# Mutating an antibody Fv against an IclR-type helix-turn-helix protein

A proline flanked by two glycines marks this site on the HTH iclR-type domain-containing protein from Stenotrophomonas. Its loop links two helices bearing glutamates, with hydrophobic strand residues nearby.

Target: MADAGIADGTATRILQLLQEGPGLAGELAAELQLPSNRVSSYLHQLAKTGRVQRAPFHGPDERPSVLWSLQVVVPHE

Starting Fv: VH: QVQLVQSGAEVKKPGSSVKVSCKASGYTSGLYRIHWVRQAPGQGLEWIGWIGPGYGLTEYNEKFKGKATITADESTNTAYMELSSLRSEDTAVYYCARSQSGRPLAYWGQGTLVTVSS VL: DIQMTQSPSTLSASVGDRVTITCRSSQSLLFEGLDNYLEWYQQKPGKAPKLLIYKASNLESGVPARFSGSGSGTEFTLTISSLQPDDFATYYCFQSQLGIGTFGQGTKVEVK

Computed backbone of the complex, before any changes:
Amino acid sequence: MADAGIADGTATRILQLLQEGPGLAGELAAELQLPSNRVSSYLHQLAKTGRVQRAPFHGPDERPSVLWSLQVVVPHE
Amino acid sequence: QVQLVQSGAEVKKPGSSVKVSCKASGYTSGLYRIHWVRQAPGQGLEWIGWIGPGYGLTEYNEKFKGKATITADESTNTAYMELSSLRSEDTAVYYCARSQSGRPLAYWGQGTLVTVSS
Amino acid sequence: DIQMTQSPSTLSASVGDRVTITCRSSQSLLFEGLDNYLEWYQQKPGKAPKLLIYKASNLESGVPARFSGSGSGTEFTLTISSLQPDDFATYYCFQSQLGIGTFGQGTKVEVK
Repeated sequence: MADAGIADGTATRILQLLQEGPGLAGELAAELQLPSNRVSSYLHQLAKTGRVQRAPFHGPDERPSVLWSLQVVVPHE
Repeated sequence: QVQLVQSGAEVKKPGSSVKVSCKASGYTSGLYRIHWVRQAPGQGLEWIGWIGPGYGLTEYNEKFKGKATITADESTNTAYMELSSLRSEDTAVYYCARSQSGRPLAYWGQGTLVTVSS
Repeated sequence: DIQMTQSPSTLSASVGDRVTITCRSSQSLLFEGLDNYLEWYQQKPGKAPKLLIYKASNLESGVPARFSGSGSGTEFTLTISSLQPDDFATYYCFQSQLGIGTFGQGTKVEVK
């Protein structure tokens, strides 16, 4: 196991979905057929271990939300 | 069984705009993206961008930023792509494609020919 | 941006030939040491593209077994073990790592 937060396969499925591009927790939860709060829990744990990152996102109704993506390692220098 | 049906062919003058639609039917739940892809006559495929379900999240090929605008109407399961300031070089067949589980372009629309002629 | 380069651009072949098409990416498409996120598509004139292979080596349902994909990292191969008349077409590789898509320039397989 490359990351301590990936114990039960759900975290790996989340990472695979994010490999295809960024997403919102609700979108990920719908795809995985899991409750949004559980998927949010996984996302926060993945962020703590440096696997994903978050950014502010404003949808069509201008309410703030969180956009999740794979952690980008900028290799520069 | 996912099906994507696109709007019909368009003939446009330079400087005008066009909006192509892509209506999805069949399997519609879960995470998916609607991609737009173009193919100029005798040329290869070019990826334009995509839109995610429900929230309007978009991503674009840098080449098409400012040219293409991708939108969606979740209530009708229809995605749209608008091309602005049309030039003869924009003459192409435009495809929509829908992702599914590890397959970004799993299902394809039939294509829409946009012809830009002076 | 990830660049995708196919070779050859055009290939002349006869029915029964083994056909090999190569796709190279400017960056690794191998995710977490597990799957390579690379697809192969077939397109016939006047038709939309059709998915053949996903994750570099998985055959899409309904695609004939004579098609196979291989490779890892930055170099990938589509193979047609015994070319059939229905296989004269143009083939594209595609990747969409981190949501940014890129096609290869295409390989036209035509009658010798």

Every structure and binding verdict here comes from prediction, with nothing measured. Numbering is sequential along each chain, and residues without a heavy-chain or light-chain label are the target's. Each mutant is built on the incumbent, the best design so far, and compared with it.

1. Heavy-chain P53L replaces a CDR-H2 proline that has no stable target contact. My guess from the model is that it strengthens binding, and it becomes the incumbent. The leucine makes no lasting contact either. Heavy-chain Y55 gains G26 while other contacts lapse, including heavy-chain W50 on P22, so the contacts do not explain the gain.

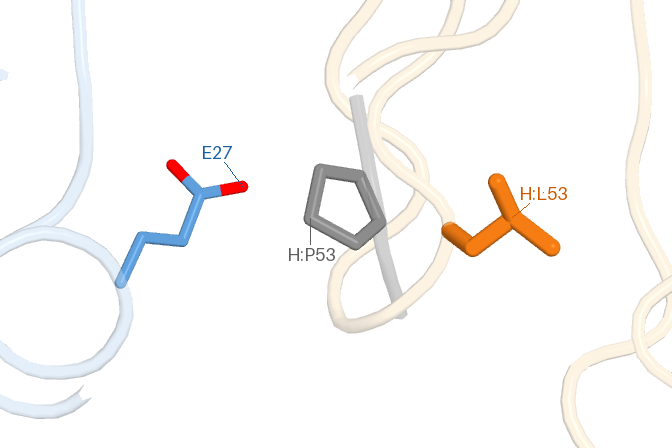
Heavy-chain P53L with target E27, showing the old side chain in gray, the new in orange and the target in blue. These views use one predicted model apiece and draw its polar contacts as dashes; some don't hold up in repeat predictions, and the text doesn't count them.

2. Heavy-chain L31V and L57I change two leucines, the first against E27 and E31, the second against L24, F57 and L67. What the pair does to predicted binding is weaken it. The isoleucine adds G23, but the valine loses both packing and a backbone hydrogen bond with E31. Valine's shorter reach may be the cost, though neither mutation is isolated.

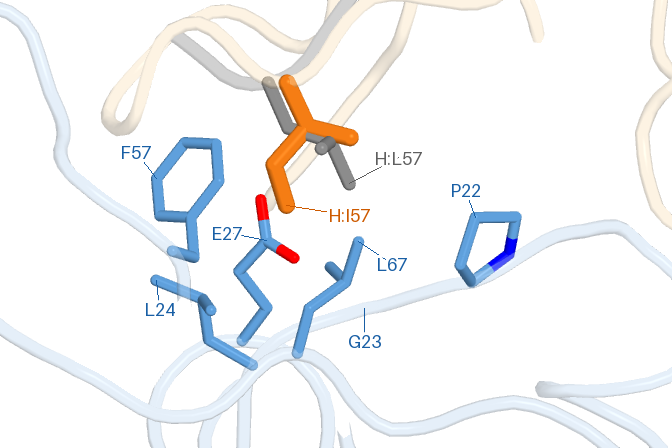
Heavy-chain L57I with target G23, L24, F57 and L67.

3. Heavy-chain S101G alters a serine with no regular partner, and light-chain L98Q a leucine that rests on L70 and pairs backbones with Q19. Predicted binding with these mutations worsens sharply. The glutamine keeps both interactions and the glycine gains none, leaving the drop unexplained. A more flexible CDR-H3 is one possibility.

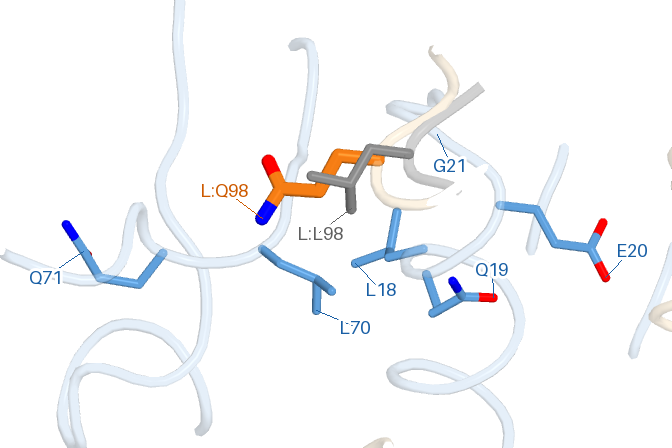
Light-chain L98Q with target Q19 and L70.

4. Heavy-chain Y32K replaces a tyrosine without lasting contacts, and light-chain Y37P one that leans on Q19. With both, the modelled complex seems more tightly bound, and they are carried forward. The proline only grazes Q19, but the lysine forms a salt bridge to E31, as heavy-chain R33 does to E27. Heavy-chain G30 takes over the backbone hydrogen bond to E31. Better pairing with this acidic helix plausibly helps, though either mutation could contribute.

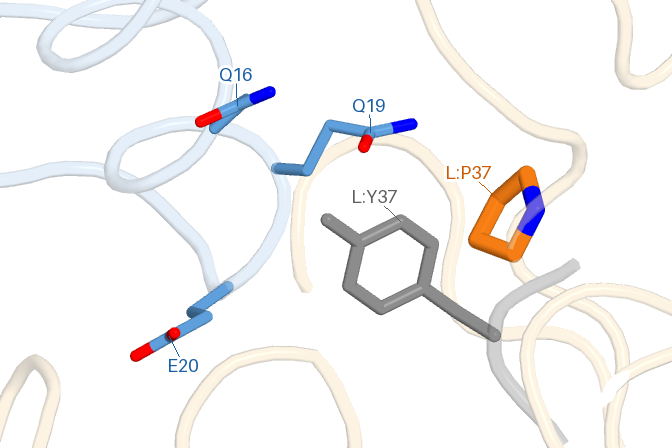
Light-chain Y37P with target Q16, Q19 and E20.

5. Light-chain L98F enlarges a leucine now lying against L70 and V72. My expectation is that it leaves binding about unchanged, so the incumbent stays. Phenylalanine keeps both partners and adds a backbone hydrogen bond with Q19, while heavy-chain W50 leaves P22. The patch apparently accepts a ring without rewarding it.

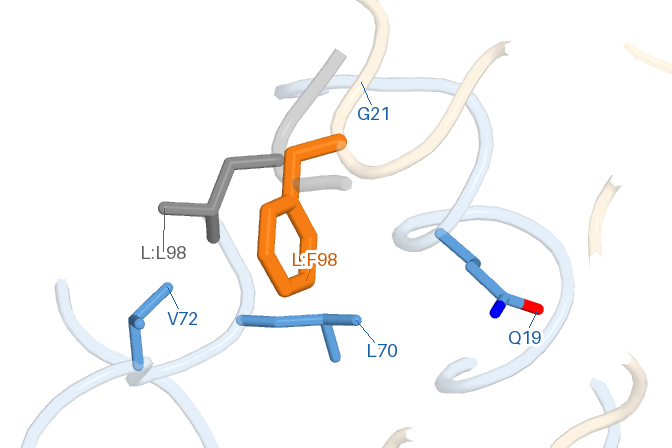
Light-chain L98F with target Q19, L70 and V72.

6. Heavy-chain E59Y replaces a glutamate that just brushes P22. What it does to computed binding is leave it much as is, and it is not kept. The tyrosine settles on P22 as heavy-chain W50 comes off, so one aromatic contact may simply replace another.

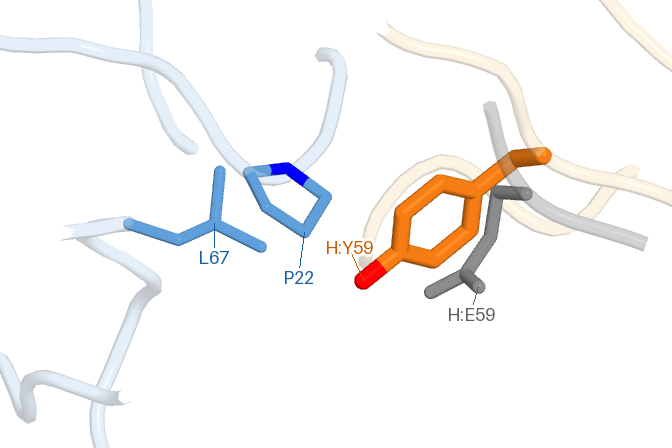
Heavy-chain E59Y with target P22 and L67.

7. Heavy-chain Y55R and L57R replace a tyrosine on L24 and E27 and a leucine on F57 and L67. Binding with the two arginines is predicted to worsen greatly. The first forms a salt bridge with D61 but sits near the like-charged R63. The second bridges to E27 and retains the leucine's partners. Burying charge on a hydrophobic patch probably costs more than the bridges return.

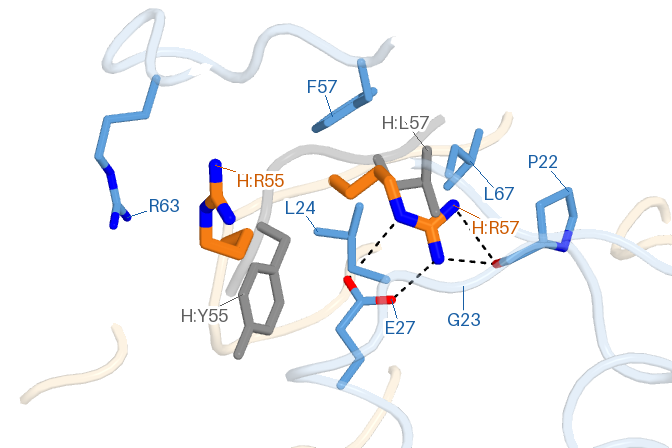
Heavy-chain Y55R and L57R with target L24, E27, F57, R63 and L67.

8. Light-chain G99N adds a side chain where glycine skims Q19, E20 and G21. With it, the modelled complex seems far more loosely bound. The asparagine presses on G21, and heavy-chain K32 and R33 lose their salt bridges. I infer that the close approach to the target loop needs glycine's small size or backbone freedom.

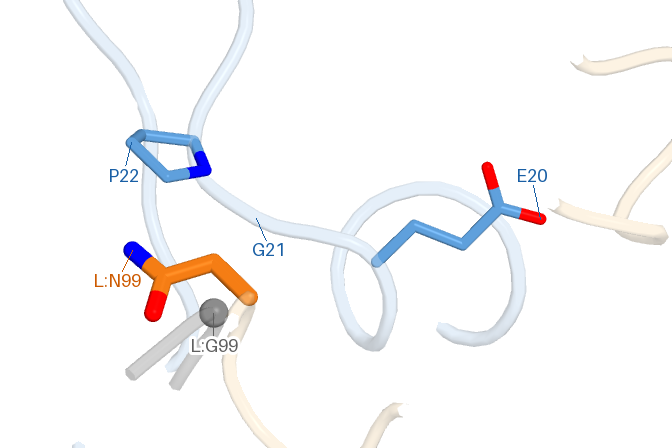
Light-chain G99N with target E20, G21 and P22.

9. Heavy-chain L31R replaces a leucine against L17, E27 and L28, while light-chain G99K changes the glycine beside Q19, E20 and G21. My guess from the model is that they weaken binding severely. The arginine bridges to E20 and E27 but abandons both target leucines, the new lysine finds no stable partner, and heavy-chain K32 loses its bridge. Given mutant 8, removing the glycine could be enough.

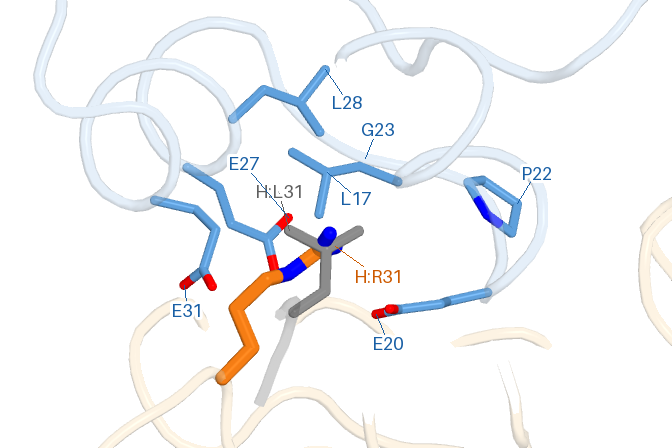
Heavy-chain L31R with target L17, E20, E27, L28 and E31.

10. Heavy-chain G52S and L57I change a glycine without steady contacts and the leucine on F57 and L67. Their predicted effect on binding is to strengthen it, making this the incumbent. The isoleucine covers G23 and L24 as well, the serine grazes E27, and heavy-chain E59 meets P22. The branched side chain may fit this surface better, but it also appears in mutant 2 and cannot take sole credit.

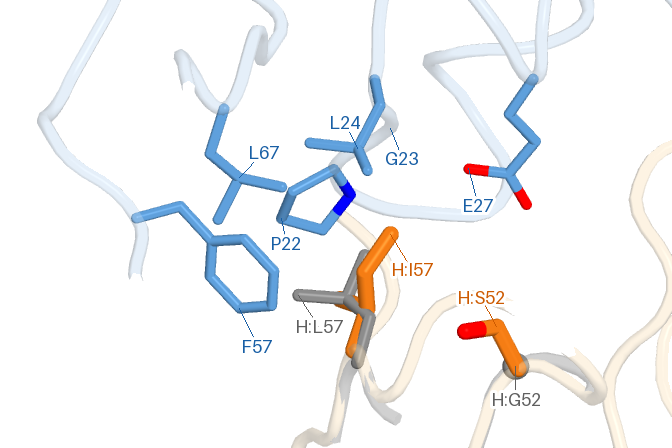
Heavy-chain L57I and G52S with target G23, L24, E27, F57 and L67.

11. Light-chain L98Q, now alone, replaces the leucine on L70. Predicted binding with it holds, and the incumbent stands. The glutamine hydrogen-bonds to the L70 backbone and lies against V72, apparently an even trade. This points to heavy-chain S101G as the trouble in mutant 3, although the background has changed.

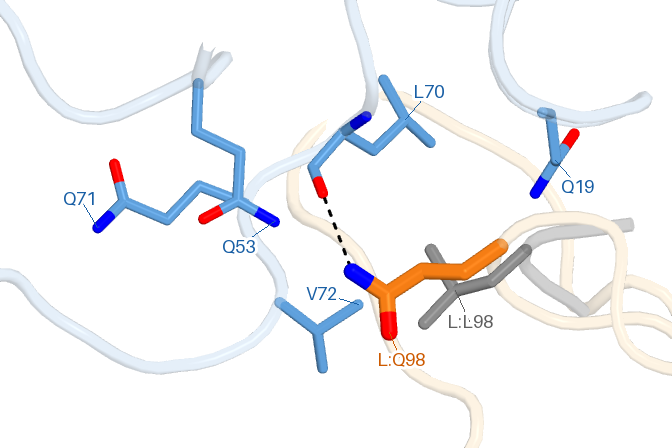
Light-chain L98Q with target L70, Q71 and V72.

12. Heavy-chain G30L replaces the glycine whose backbone hydrogen-bonds to E31. With it, the computed complex seems more loosely bound. That bond disappears, the new leucine finds no lasting partner, and heavy-chain L31 slips off L17. Glycine probably permits a CDR-H1 shape that supports both contacts.

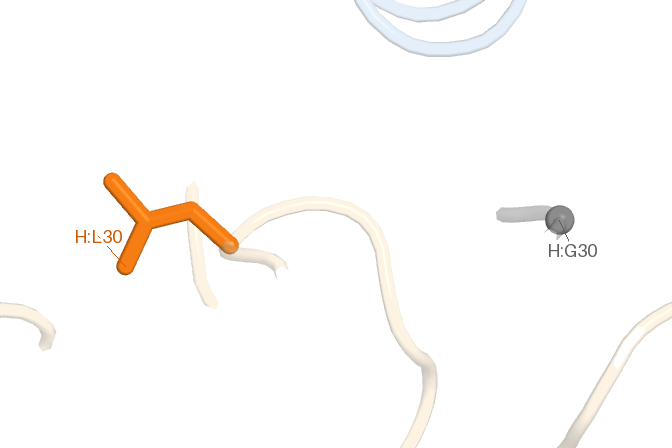
Heavy-chain G30L, with the old binder laid onto the new pose and no target residue near enough to draw.

13. Heavy-chain R33F removes an arginine that hydrogen-bonds to the P22 backbone and forms a salt bridge with E27. I expect that it weakens binding. The ring rests on E20 and G21 but can supply neither polar interaction, which likely accounts for the loss.

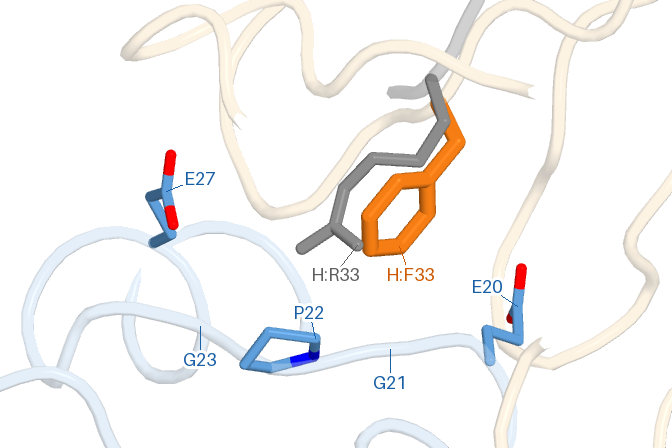
Heavy-chain R33F with target E20, G21, P22 and E27.

14. Heavy-chain R33L and G56E replace that same partner of P22 and E27 and a glycine lightly touching F57 and P60. What they do to predicted binding is weaken it greatly. No reliable pose emerges, so new contacts cannot be read. Removing a positive charge and adding a negative one may suit this acidic site poorly.

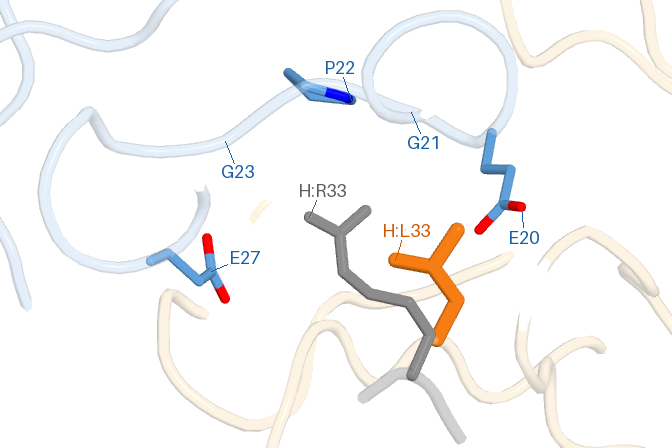
Heavy-chain R33L with target E20, P22 and E27.

15. Heavy-chain K32V and Y55L replace a lysine now only brushing E31 and the tyrosine on L24 and E27. Modelled binding with the pair worsens markedly. The valine has no stable contact, while the leucine keeps the tyrosine's partners and adds F57. The pose shifts, however, and heavy-chain R33 loses its E27 bridge. That rearrangement may be the cost, and either mutation could cause it.

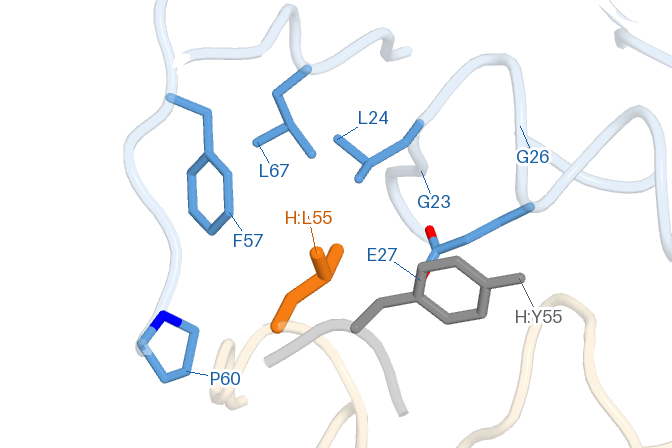
Heavy-chain Y55L with target L24, E27 and F57.

16. Heavy-chain L31E puts an acid where leucine meets L17, E27 and L28. With it, the predicted complex seems less tightly bound. The glutamate gives up those partners for packing and a backbone hydrogen bond with target E31. Lost hydrophobic contact and repulsion from the acidic helix are both plausible causes.

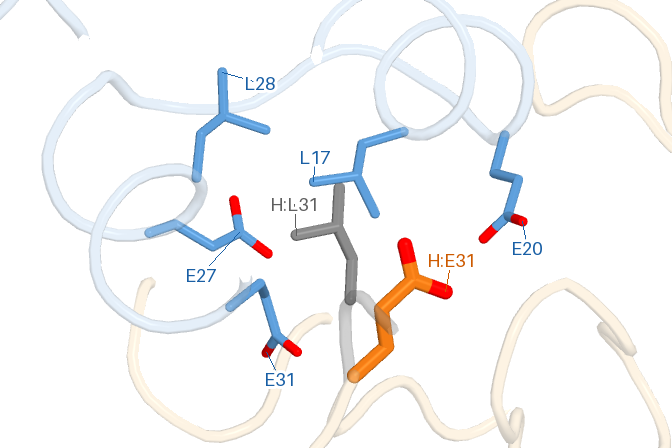
Heavy-chain L31E with target L17, E27, L28 and E31.

17. Heavy-chain S52L enlarges the serine grazing E27, and light-chain L98V shortens the leucine on L70. My reading of the prediction is that they weaken binding substantially. Both new side chains make only glancing contacts, heavy-chain R33 loses its E27 bridge, and heavy-chain G30 loses its bond to E31. Crowding near E27 may be responsible, with poorer cover of L70 possibly adding to it.

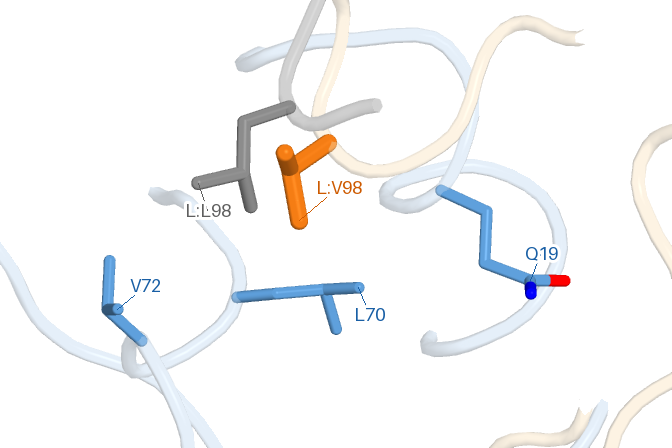
Light-chain L98V with target Q19, L70 and V72.

18. Heavy-chain L31Y replaces the leucine on L17, E27 and L28, and light-chain F31N a phenylalanine on L70. With both, the modelled complex seems about as tightly bound, so neither is kept. The tyrosine retains the leucine's partners, adds E20 and E31, and hydrogen-bonds to the L17 backbone. The asparagine trades L70 for V72 and hydrogen bonds to R51 and the Q71 and V73 backbones. The cost of stripping water from polar groups may offset these additions.

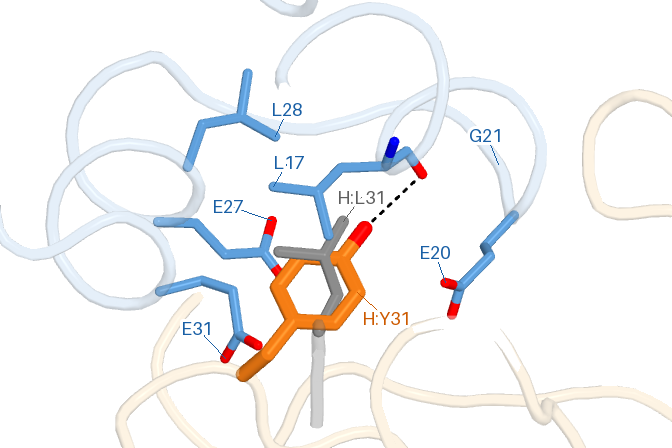
Heavy-chain L31Y with target L17, E20, E27, L28 and E31.

The best design overall is mutant 10, with a confidently modelled interface and far better predicted binding than the start. It carries heavy-chain Y32K, G52S, P53L and L57I, plus light-chain Y37P.

Final Fv: VH: QVQLVQSGAEVKKPGSSVKVSCKASGYTSGLKRIHWVRQAPGQGLEWIGWISLGYGITEYNEKFKGKATITADESTNTAYMELSSLRSEDTAVYYCARSQSGRPLAYWGQGTLVTVSS VL: DIQMTQSPSTLSASVGDRVTITCRSSQSLLFEGLDNPLEWYQQKPGKAPKLLIYKASNLESGVPARFSGSGSGTEFTLTISSLQPDDFATYYCFQSQLGIGTFGQGTKVEVK

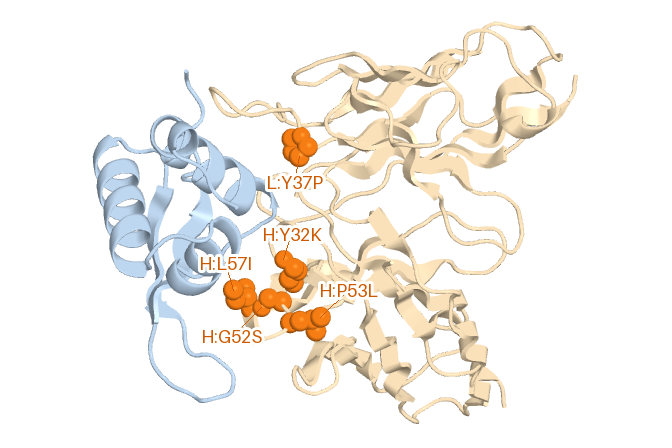
The whole final complex, with the target pale blue, the binder pale orange and side chains that differ from the start as orange spheres.

Against the target's acidic helix, the predictions favor well-placed positive charge beside hydrophobic packing. Heavy-chain R33 links E27 to the P22 backbone, while heavy-chain position 31 does best with an uncharged side chain that reaches L17 and L28, such as leucine or possibly tyrosine. Heavy-chain W50 covers G21 and P22, and heavy-chain Y55 and I57 share the patch of L24, F57 and L67. Light-chain position 98, near L70, is more permissive, accepting leucine, phenylalanine or glutamine.

The predictions also favor small residues where the loops approach closely: glycine at heavy-chain 30 and light-chain 99, and probably serine at heavy-chain 52. They disfavor an acid at heavy-chain 31, a hydrophobic replacement for heavy-chain R33, and paired arginines over the hydrophobic patch. Extra contacts alone do not reliably improve predicted binding, especially when they displace existing ones.